A computed binder for a bacterial aldolase, one substitution at a time

Our target today is a putative phospho-carbohydrate aldolase from Pseudomonadota, and our binder is a small helical protein of 87 residues.

Target sequence: MDSSQQIEALNGTLSDCGLVAILRGVKPEEVESYGEVLVEGGIHLIEVPMNSPQPLNSIQKLAMRFGKQSLIGAGTVISKQQIDEVSEIGGKLIVMPHTDETLIRYALSKDLIPIPGVATPSEAFKAINAGAYVLKLFPAEQVLATGLKAWKAVIPPNIKILPVGGITPETMAPFMKAGAEGFGLGSRLYRPGISLSEFSQNVDAFVSQWQKLSAQGS

Starting binder sequence: GDDEEEEIDKEIYEILMKILEIIRKIRKKAYRRLRKLEKEQEEGGGDDDENEEKYDIALKLLKILRMIYIKLRKFPRKINKKMKKNQ

The predicted pose of the binder on its target:
């Protein structure tokens, strides 16, 4: 998949359902079951943070099982070696907690999708200048929806912004009104040990809210 | 009058939202069928060419359903914006 096809795939997936599942702490033995609930429920952007148990095994299982329908990758990526490891096993998403122009350019050179974390307009423009087209607004609890609205006056409109940090179904509405194109979902979606039944309820709550807000327009 | 038009717009909006939910349920069901095809291919080995063709067709169908969903979502957006302006 070349760069043009990557951008189309990401943008189409975000438009359909802009929710990124963050499976921090998931075990490889469990990950396919949670992946099934996500994909069946309509979430097609899935990342496993690199500080999870055996994260490459989990990412590989998700990519093998769901990679034809979904974009799978790693979160908490902080090195070129990690990017290489994720690429080798079929991961596509490279989600970072920080703004590192070298890592952004490296992920792009490997035909991967970097999603760098940014908290200020200066960091956002550094990421954009390195070639990023989707940004993780992190932590959303500090920037807030009002901050995002202000950012939208200066950030190029083709750049997608995904608030991450403390997102609940109830907090999605202010961010979407401010121009968010999606969200990263952490502990309110998934925690280690959550039952599949409760996880499915969380997925349905978030996806239902996304569909309601997306049909209302912003 | 304006009250009658707003009531009609609200009814149309609700119908469109129900249609979008029906499409979401159809997409979930189609996806479960794809998983069944994947499992059968992995376990049985069967006729790989025929099963691969069925899988590719099903993937294309899901892409088409996604496109239809995204296009239909534009209509309730327009109606909702109209109702908000009249408030």
């Amino acid at each position: 998949m070349d760069s043009s096809q990557q951008i189309e795939a990401l943008n189409g997936t975000l438009s359909d359902c802009g929710l990124v599942a963050i499976l921090r702490g998931v075990k490889p033995e469990e990950v396919e079951s949670y992946g099934e609930v996500l994909v069946e429920g309509g979430i097609h952007l899935i990342e496993v943070p690199m500080n999870s148990p055996q994260p490459l095994n989990s990412i590989q299982k998700l990519a093998m099982r769901f990679g034809k329908q979904s974009l799978i990758g790693a979160g908490t990526v902080i090195s070129k070696q990690q990017i290489d490891e994720v690429s080798e096993i079929g991961g596509k998403l490279i989600v970072m907690p920080h703004t590192d122009e070298t890592l952004i350019r490296y992920a792009l050179s490997k035909d991967l999708i970097p999603i760098p974390g940014v908290a200020t307009p200066s960091e956002a423009f550094k990421a954009i200048n390195a070639g990023a087209y989707v940004l993780k607004l992190f932590p959303a609890e500090q920037v807030l929806a009002t901050g995002l609205k202000a950012w939208k006056a200066v950030i190029p409109p083709n750049i997608k912004i995904l608030p991450v940090g403390g997102i609940t179904p109830e907090t999605m509405a202010p961010f979407m009104k401010a121009g968010a194109e999606g969200f990263g979902l952490g502990s309110r979606l998934y925690r280690p040990g959550i039952s599949l039944s409760e996880f499915s309820q969380n997925v349905d709550a978030f996806v239902s809210q996304w569909q309601k807000l997306s049909a209302q327009g912003s | 009058g304006d009250d009658e038009e707003e009531e009609i717009d609200k009814e149309i909006y609700e119908i469109l939202m129900k249609i979008l939910e029906i499409i979401r349920k159809i997409r979930k069901k189609a996806y479960r069928r794809l998983r069944k095809l994947e499992k059968e291919q992995e376990e049985g080995g069967g006729d790989d060419d025929e099963n691969e063709e069925k899988y590719d067709i099903a993937l294309k169908l899901l892409k088409i359903l996604r496109m239809i969903y995204i296009k239909l979502r534009k209509f309730p957006r327009k109606i909702n914006k109209k109702m908000k302006k009249n408030q």

Nothing here has been measured at the bench: every structure and every outcome you will hear about is a computer prediction.

We begin with R32K, a single substitution in the binder's first helix, with the starting design as the baseline. This mutant underperforms in silico, by a plain margin. In the baseline, Arg32 lies against the target's Glu40 and forms a salt bridge with it. Lys32 keeps the positive charge, yet the model no longer places it with confidence. Perhaps the larger, flatter arginine head group simply suits this glutamate better. The baseline stays as it is.

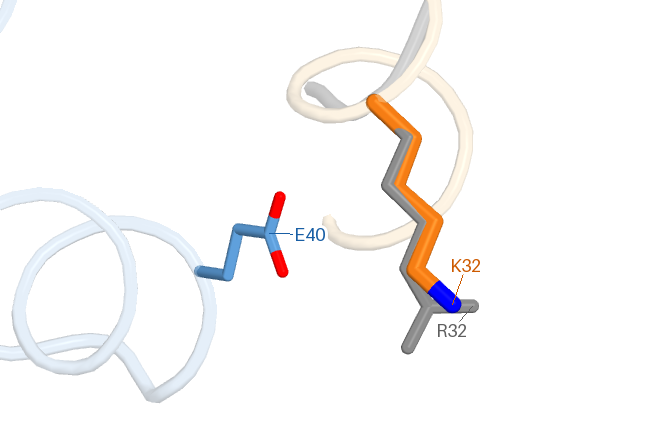
Close-up of R32K, with the old side chain in gray, the new one in orange and the target's Glu40 in blue. Each close-up shows one of several predicted models, with close polar atoms joined by dashes; the text counts only contacts that most of the models share.

The next mutant carries R24P in helix 1 and R77W in helix 2. The modelled interface deteriorates badly. Arg24 had been hydrogen-bonding to the target's Gln211 and resting on it. Arg77 had been reaching the backbone of Ser214, packing on Ala215 and Gly217, and pairing its own backbone with that of Ala215. Neither replacement gets a reliable position. Proline tends to break helices, which may be part of the trouble, but the two changes arrive together and can't be separated. We keep the starting design.

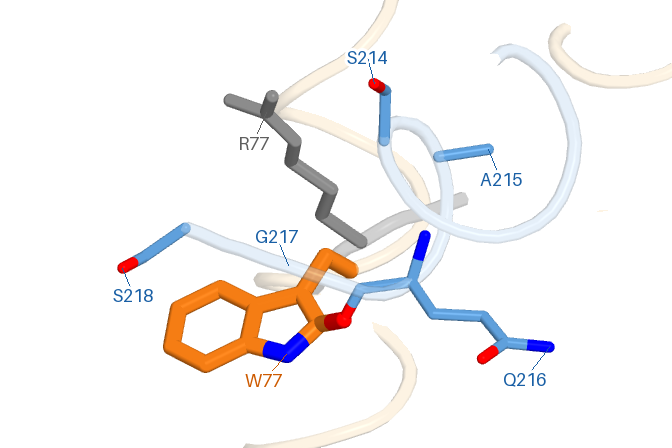
Close-up of R77W, with the target's Ser214, Ala215, Gln216, Gly217 and Ser218.

Now L59V and N80E, both in helix 2. This pair is predicted to destabilize the complex strongly. Leu59 had been packing on the target's Gln69, while Asn80 hydrogen-bonded to the backbone of Gln216. In the mutant, the model is unsure where either new side chain goes. Glu80 brings a negative charge where a neutral side chain had fitted, a possible factor, though we can't say how much of the loss belongs to each substitution. The baseline is unchanged.

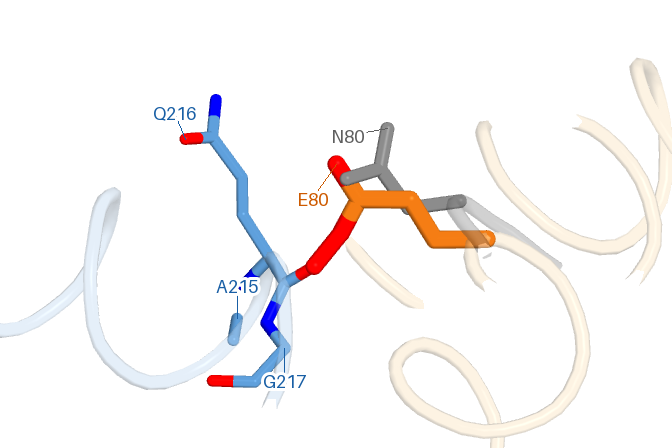
Close-up of N80E, with the target's Ala215, Gln216 and Gly217.

Staying in helix 2, we take R73E together with R77H. The double mutant is expected to hurt binding severely. Arg73 had been bonding to both the backbone and the side chain of the target's Ser15, and packing on Ser214 and Ala215. Arg77 held the neighbouring stretch, from Ser214 to Gly217. Both sets of contacts lose their confident placement. Glu73 reverses a charge close to the target's acidic Asp16, which plausibly contributes. The starting design remains our reference.

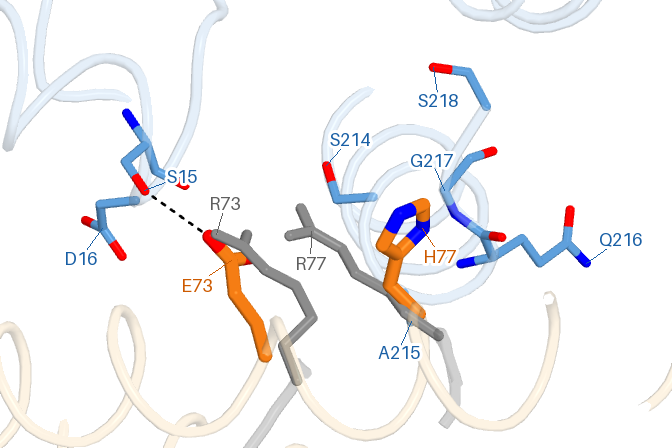
Close-up of R73E and R77H, with the target's Ser15, Asp16, Ser214, Ala215, Gln216, Gly217 and Ser218.

What about L59R with R66N, again in helix 2? In silico, this mutant falls far behind the baseline. Leu59 had been covering the target's Gln69, and Arg66 had been lying against Gly12 and Asp16. Neither Arg59 nor Asn66 settles into a trustworthy pose. Asn66 is shorter and uncharged, so it probably suits the acidic Asp16 less well, but L59R may matter too. Again, nothing is carried forward.

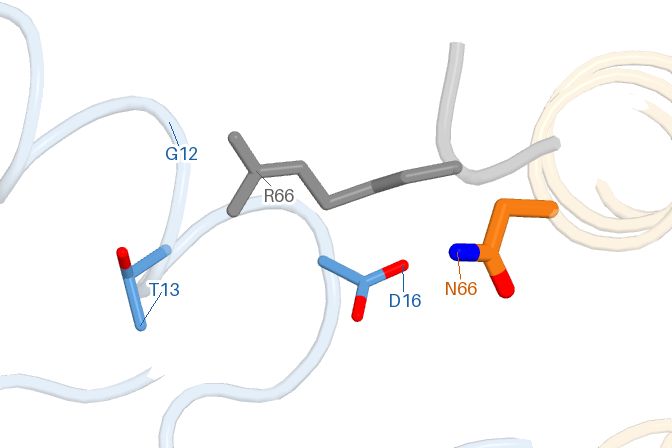
Close-up of R66N, with the target's Gly12, Thr13 and Asp16.

The next pair is L20E in helix 1 and I70L in helix 2. The modelled interface deteriorates by a large margin. In the baseline, Leu20 only grazes the target's Ala215, while Ile70 packs on Asp16. Both replacements end up poorly defined. A charged glutamate near nonpolar Ala215 looks like an awkward match, though I70L, a much gentler change, comes with it and its share is unknown. The starting design holds.

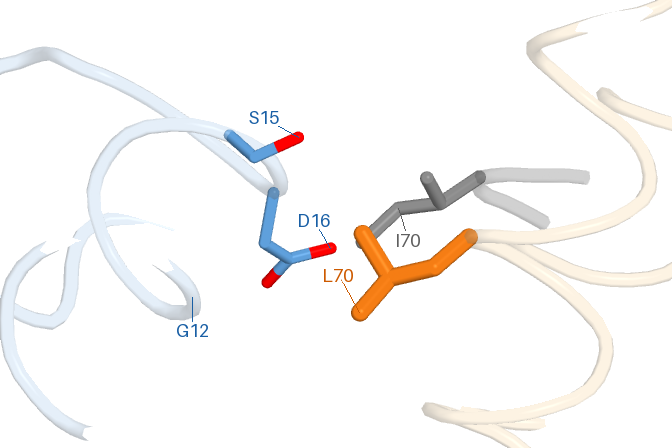
Close-up of I70L, with the target's Gly12, Ser15 and Asp16.

We return to position 32 with R32M, in helix 1, alongside N80T, in helix 2. The pair is predicted to weaken the complex greatly. Arg32 had its salt bridge to the target's Glu40, and Asn80 its hydrogen bond to the backbone of Gln216. Neither new side chain is placed with any certainty. Methionine can't offer Glu40 a positive charge, which likely costs something, but the effect of N80T is mixed in. The baseline is still the starting design.

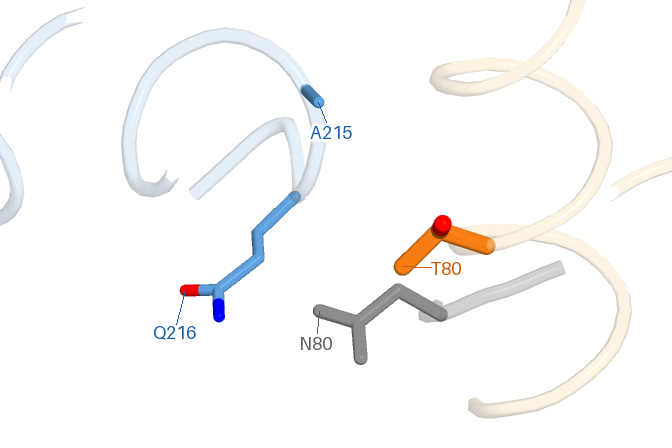
Close-up of N80T, with the target's Ala215 and Gln216.

Next come Y69K and N80S, both in helix 2. This mutant outperforms the baseline in silico, by a plain margin. Tyr69 had been packing on the target's Gln211. Lys69 turns to Asp16 instead, with a salt bridge and a hydrogen bond to its backbone. Ser80 now packs on Gln216 and hydrogen-bonds to the backbone of Gly217. Elsewhere, the binder's Glu21 takes over bonding to Gln211 as Arg24 lets go, Tyr31 reaches His44, and Arg35 moves out of its clash of like charges with the target's Arg65. A positive charge facing Asp16 is an appealing explanation, but the credit is shared. Both substitutions join the baseline.

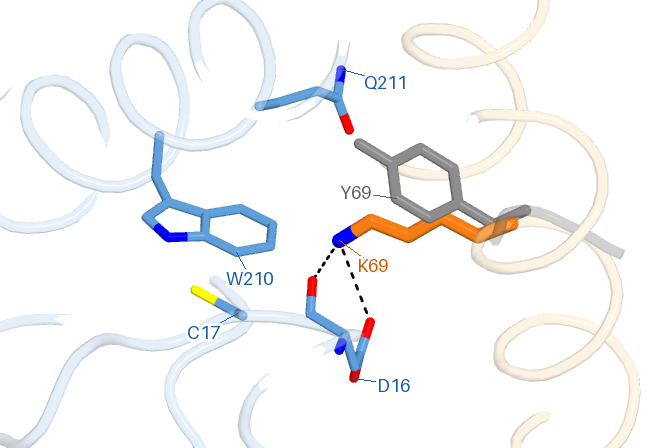
Close-up of Y69K, with the target's Asp16, Cys17, Trp210 and Gln211.

On this new baseline we try L20I in helix 1 and P76I in helix 2. The mutant is expected to bind much less well. Leu20 makes only glancing contact with the target's Gln211 and Ala215, and Pro76 packs on Ala215. Both isoleucines lack a dependable pose. These are nonpolar-for-nonpolar exchanges, and the contacts don't tell us why the penalty is so large. The baseline keeps Leu20 and Pro76.

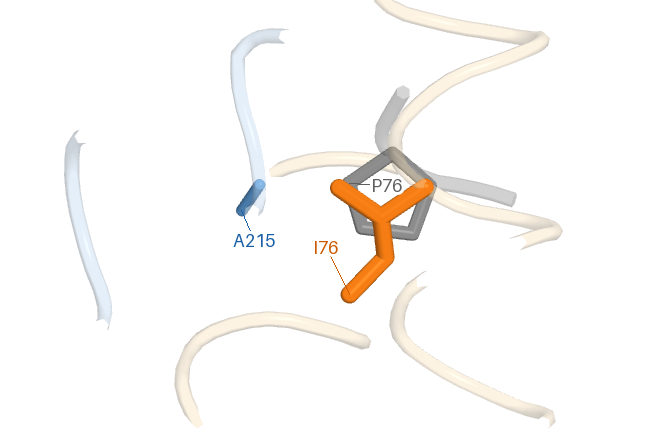
Close-up of P76I, with the target's Ala215.

Two arginines of helix 2 change next: R66Y and R73T. The modelled interface deteriorates sharply. In the current baseline, Arg66 has a salt bridge with the target's Asp16 and hydrogen bonds to Thr13 and the backbone of Gly12. Arg73 bonds to Ser15 and packs on Trp210, Ser214 and Ala215. With tyrosine and threonine, those placements are no longer reliable. Two positive charges vanish beside an acidic patch, a likely reason for at least some of the loss. The baseline stands.

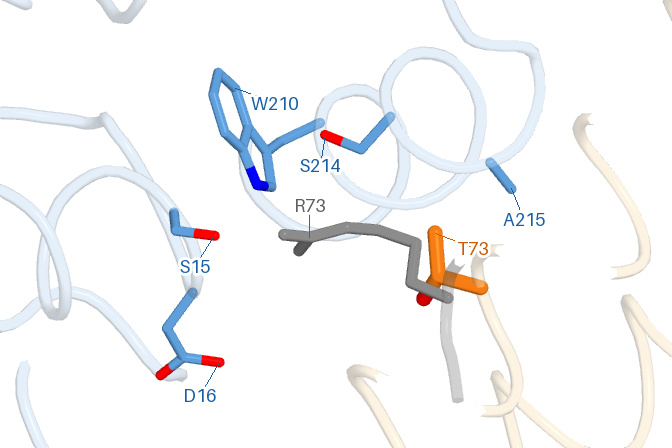
Close-up of R73T, with the target's Ser15, Asp16, Trp210, Ser214 and Ala215.

Now E38G, near the end of helix 1, and K84E, near the end of helix 2. This mutant underperforms in silico by a wide margin. Glu38 had been forming a salt bridge with the target's Arg65, and Lys84 a hydrogen bond to the backbone of Gly217. Neither interaction can be placed confidently afterwards. Glycine has no side chain with which to answer Arg65, which may hurt, but K84E also flips a charge. We carry neither forward.

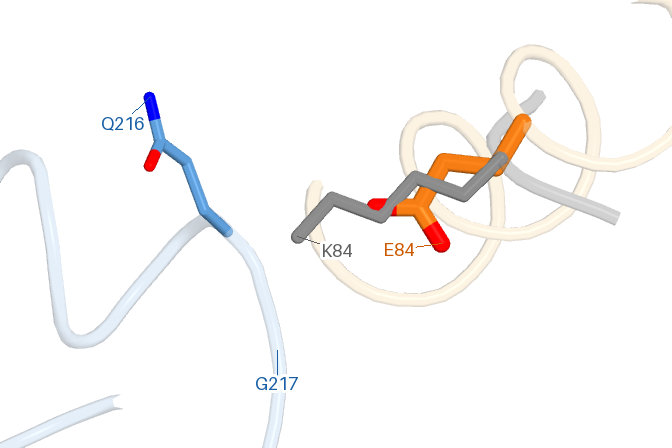
Close-up of K84E, with the target's Gln216 and Gly217.

A single substitution follows, M17F in helix 1. It is predicted to destabilize the complex strongly, and here the effect belongs to one position. Met17 packs on the target's Ala215; Phe17 has no confident placement at all. The rigid aromatic ring may be harder to accommodate than flexible methionine. Met17 stays in the baseline.

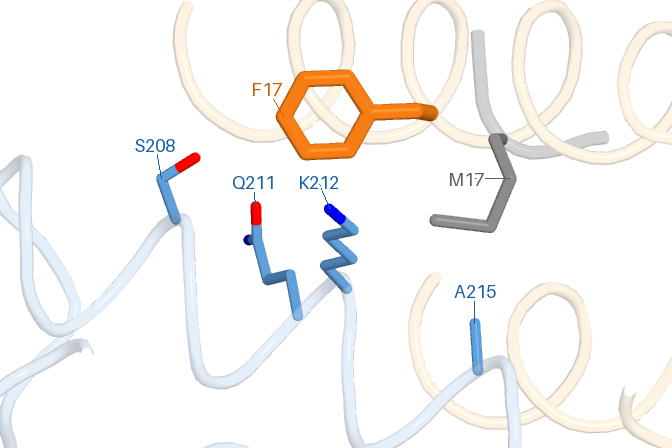
Close-up of M17F, with the target's Ser208, Gln211, Lys212 and Ala215.

The same position comes back as M17L, this time with K84R in helix 2. Again the mutant is expected to hurt binding badly. The old contacts are Met17 on the target's Ala215, and Lys84 bonded to the backbone of Gly217. Both new side chains are left without a reliable pose. Leucine is still nonpolar and arginine still positive, so the contacts offer no clear explanation, and we can't assign blame. The baseline is untouched.

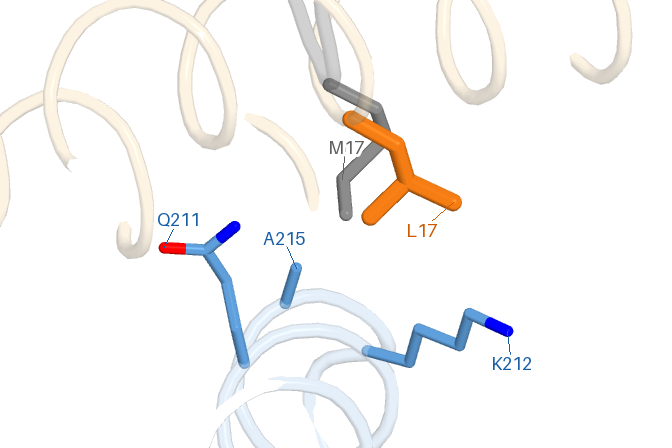
Close-up of M17L, with the target's Gln211, Lys212 and Ala215.

Further along helix 1, we take Y31T and R35L together. The modelled interface improves, by a plain margin. Tyr31 had been packing on the target's Val39, Glu40, His44 and Gln69, with a hydrogen bond to His44; Thr31 keeps only Val39 and Glu40. Arg35 gives up salt bridges with Glu36 and Glu40, while Leu35 packs on Glu36 and Phe66. Elsewhere, Glu38 gains a hydrogen bond to Gln69 and Arg73 one to Ser214, while Arg24 loses its salt bridge with Asp204 and Arg73 its packing on Trp210. Leucine's greasy side chain plausibly suits Phe66, though Y31T may share the credit. Both enter the baseline.

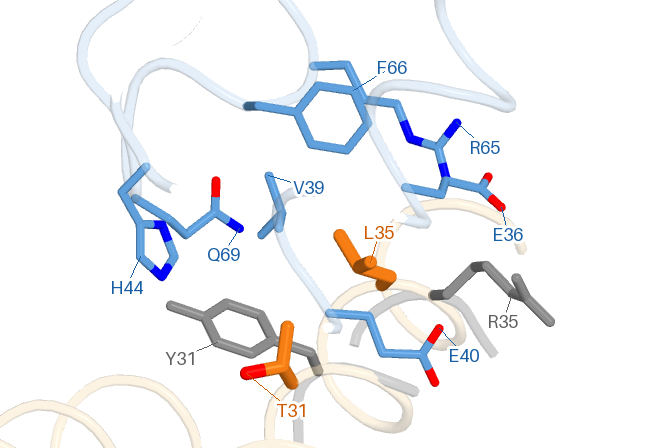
Close-up of Y31T and R35L, with the target's Glu36, Val39, Glu40, His44, Arg65, Phe66 and Gln69.

Back in helix 2, we combine K69A with R73Y. In silico, the mutant drops far below the baseline. Lys69 had its salt bridge with the target's Asp16, and Ala69 makes no steady contact. Arg73 had been bonding to Ser15 and Ser214; Tyr73 packs on Gln211, Ser214 and Ala215 but loses those bonds. Hydrogen bonds from Glu21, Glu38 and Lys84 disappear too, while Ile70 gains packing on Ser15. Losing two positive charges near Asp16 is a reasonable explanation, with the shares unknown. The baseline keeps Lys69 and Arg73.

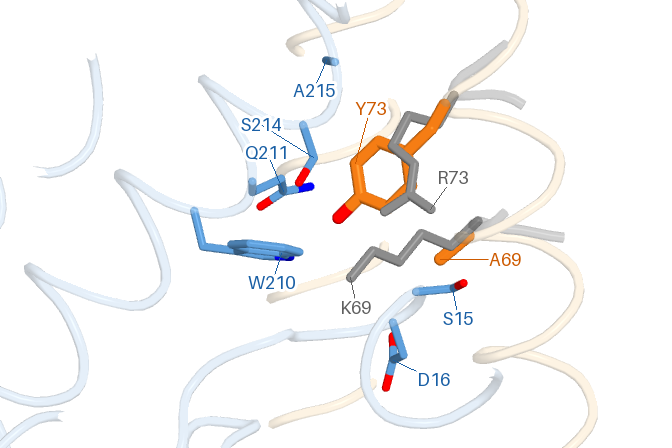
Close-up of K69A and R73Y, with the target's Ser15, Asp16, Trp210, Gln211, Ser214 and Ala215.

In helix 1, the next mutant has M17P and R24K. It is predicted to weaken the complex severely. Met17 had been packing on the target's Ala215, and Arg24 had been hydrogen-bonding to Ser208 and packing on Gln211. Neither Pro17 nor Lys24 gets a confident position. Proline's dislike of helices may well contribute, but R24K can't be cleared. Neither is kept.

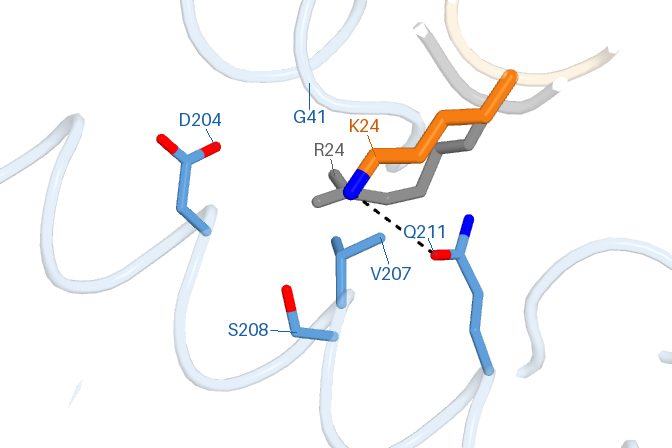
Close-up of R24K, with the target's Gly41, Asp204, Val207, Ser208 and Gln211.

Finally, a single substitution in helix 2, P76A. It is expected to help, by a plain margin. Pro76 packs on the target's Ala215, whereas Ala76 hardly meets it. Meanwhile the binder's Arg24 regains its salt bridge with Asp204 and Arg77 packs on Ser214, though Arg73 loses its bond to Ser214. Alanine is small and comfortable in a helix, which may let the neighbours settle. It becomes the baseline.

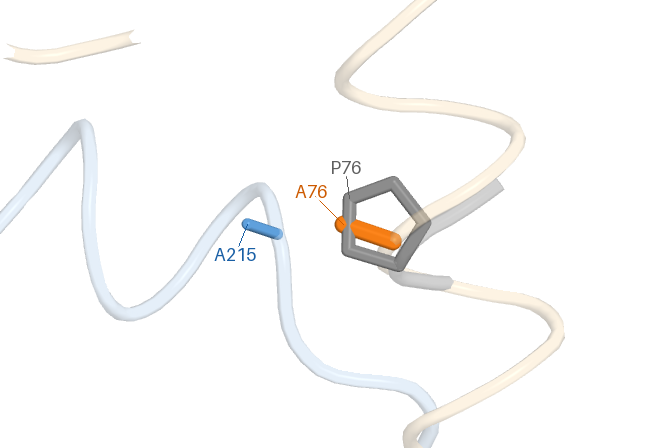
Close-up of P76A, with the target's Ala215.

That makes the P76A mutant the best design overall, predicted to be far better than the start. It carries Y31T, R35L, Y69K, P76A and N80S.

Final binder sequence: GDDEEEEIDKEIYEILMKILEIIRKIRKKATRRLLKLEKEQEEGGGDDDENEEKYDIALKLLKILRMIKIKLRKFARKISKKMKKNQ

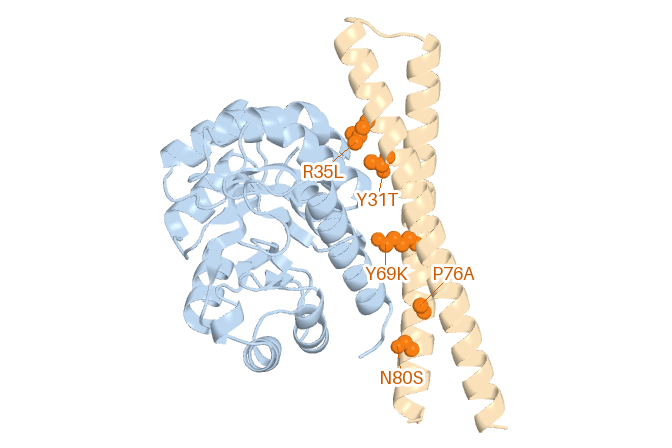
The whole final complex, with the target in pale blue, the binder in pale orange and the side chains that differ from the start as orange spheres.

So what does this target want from a binder? The predictions favor positive charge facing its acidic residues. In helix 2, Arg66 and Lys69 serve Asp16, while Arg73 bonds to Ser15 next door; every loss of charge tried at these three positions comes with a large predicted setback, though always in a pair. In helix 1, Arg32 answers Glu40, and here R32K alone shows that charge is not enough: arginine is preferred. Arg24 reaches Asp204 and Ser208, and its replacements fare badly, but only in company.

Around the target's Ala215, the predictions favor Met17, with phenylalanine clearly disfavored on its own, and a small alanine at position 76. Along the Ser214 to Gly217 stretch, keep Arg77, Ser80 and Lys84, which hold on largely through the target's backbone; serine at 80 arrives with Y69K, so its own value is unproven. Near Phe66, a nonpolar Leu35 looks suitable, with the smaller Thr31 beside it, again as a pair.

What to avoid, then, is negative charge near Asp16, proline within the helices, and the assumption that a similar side chain will do the same job.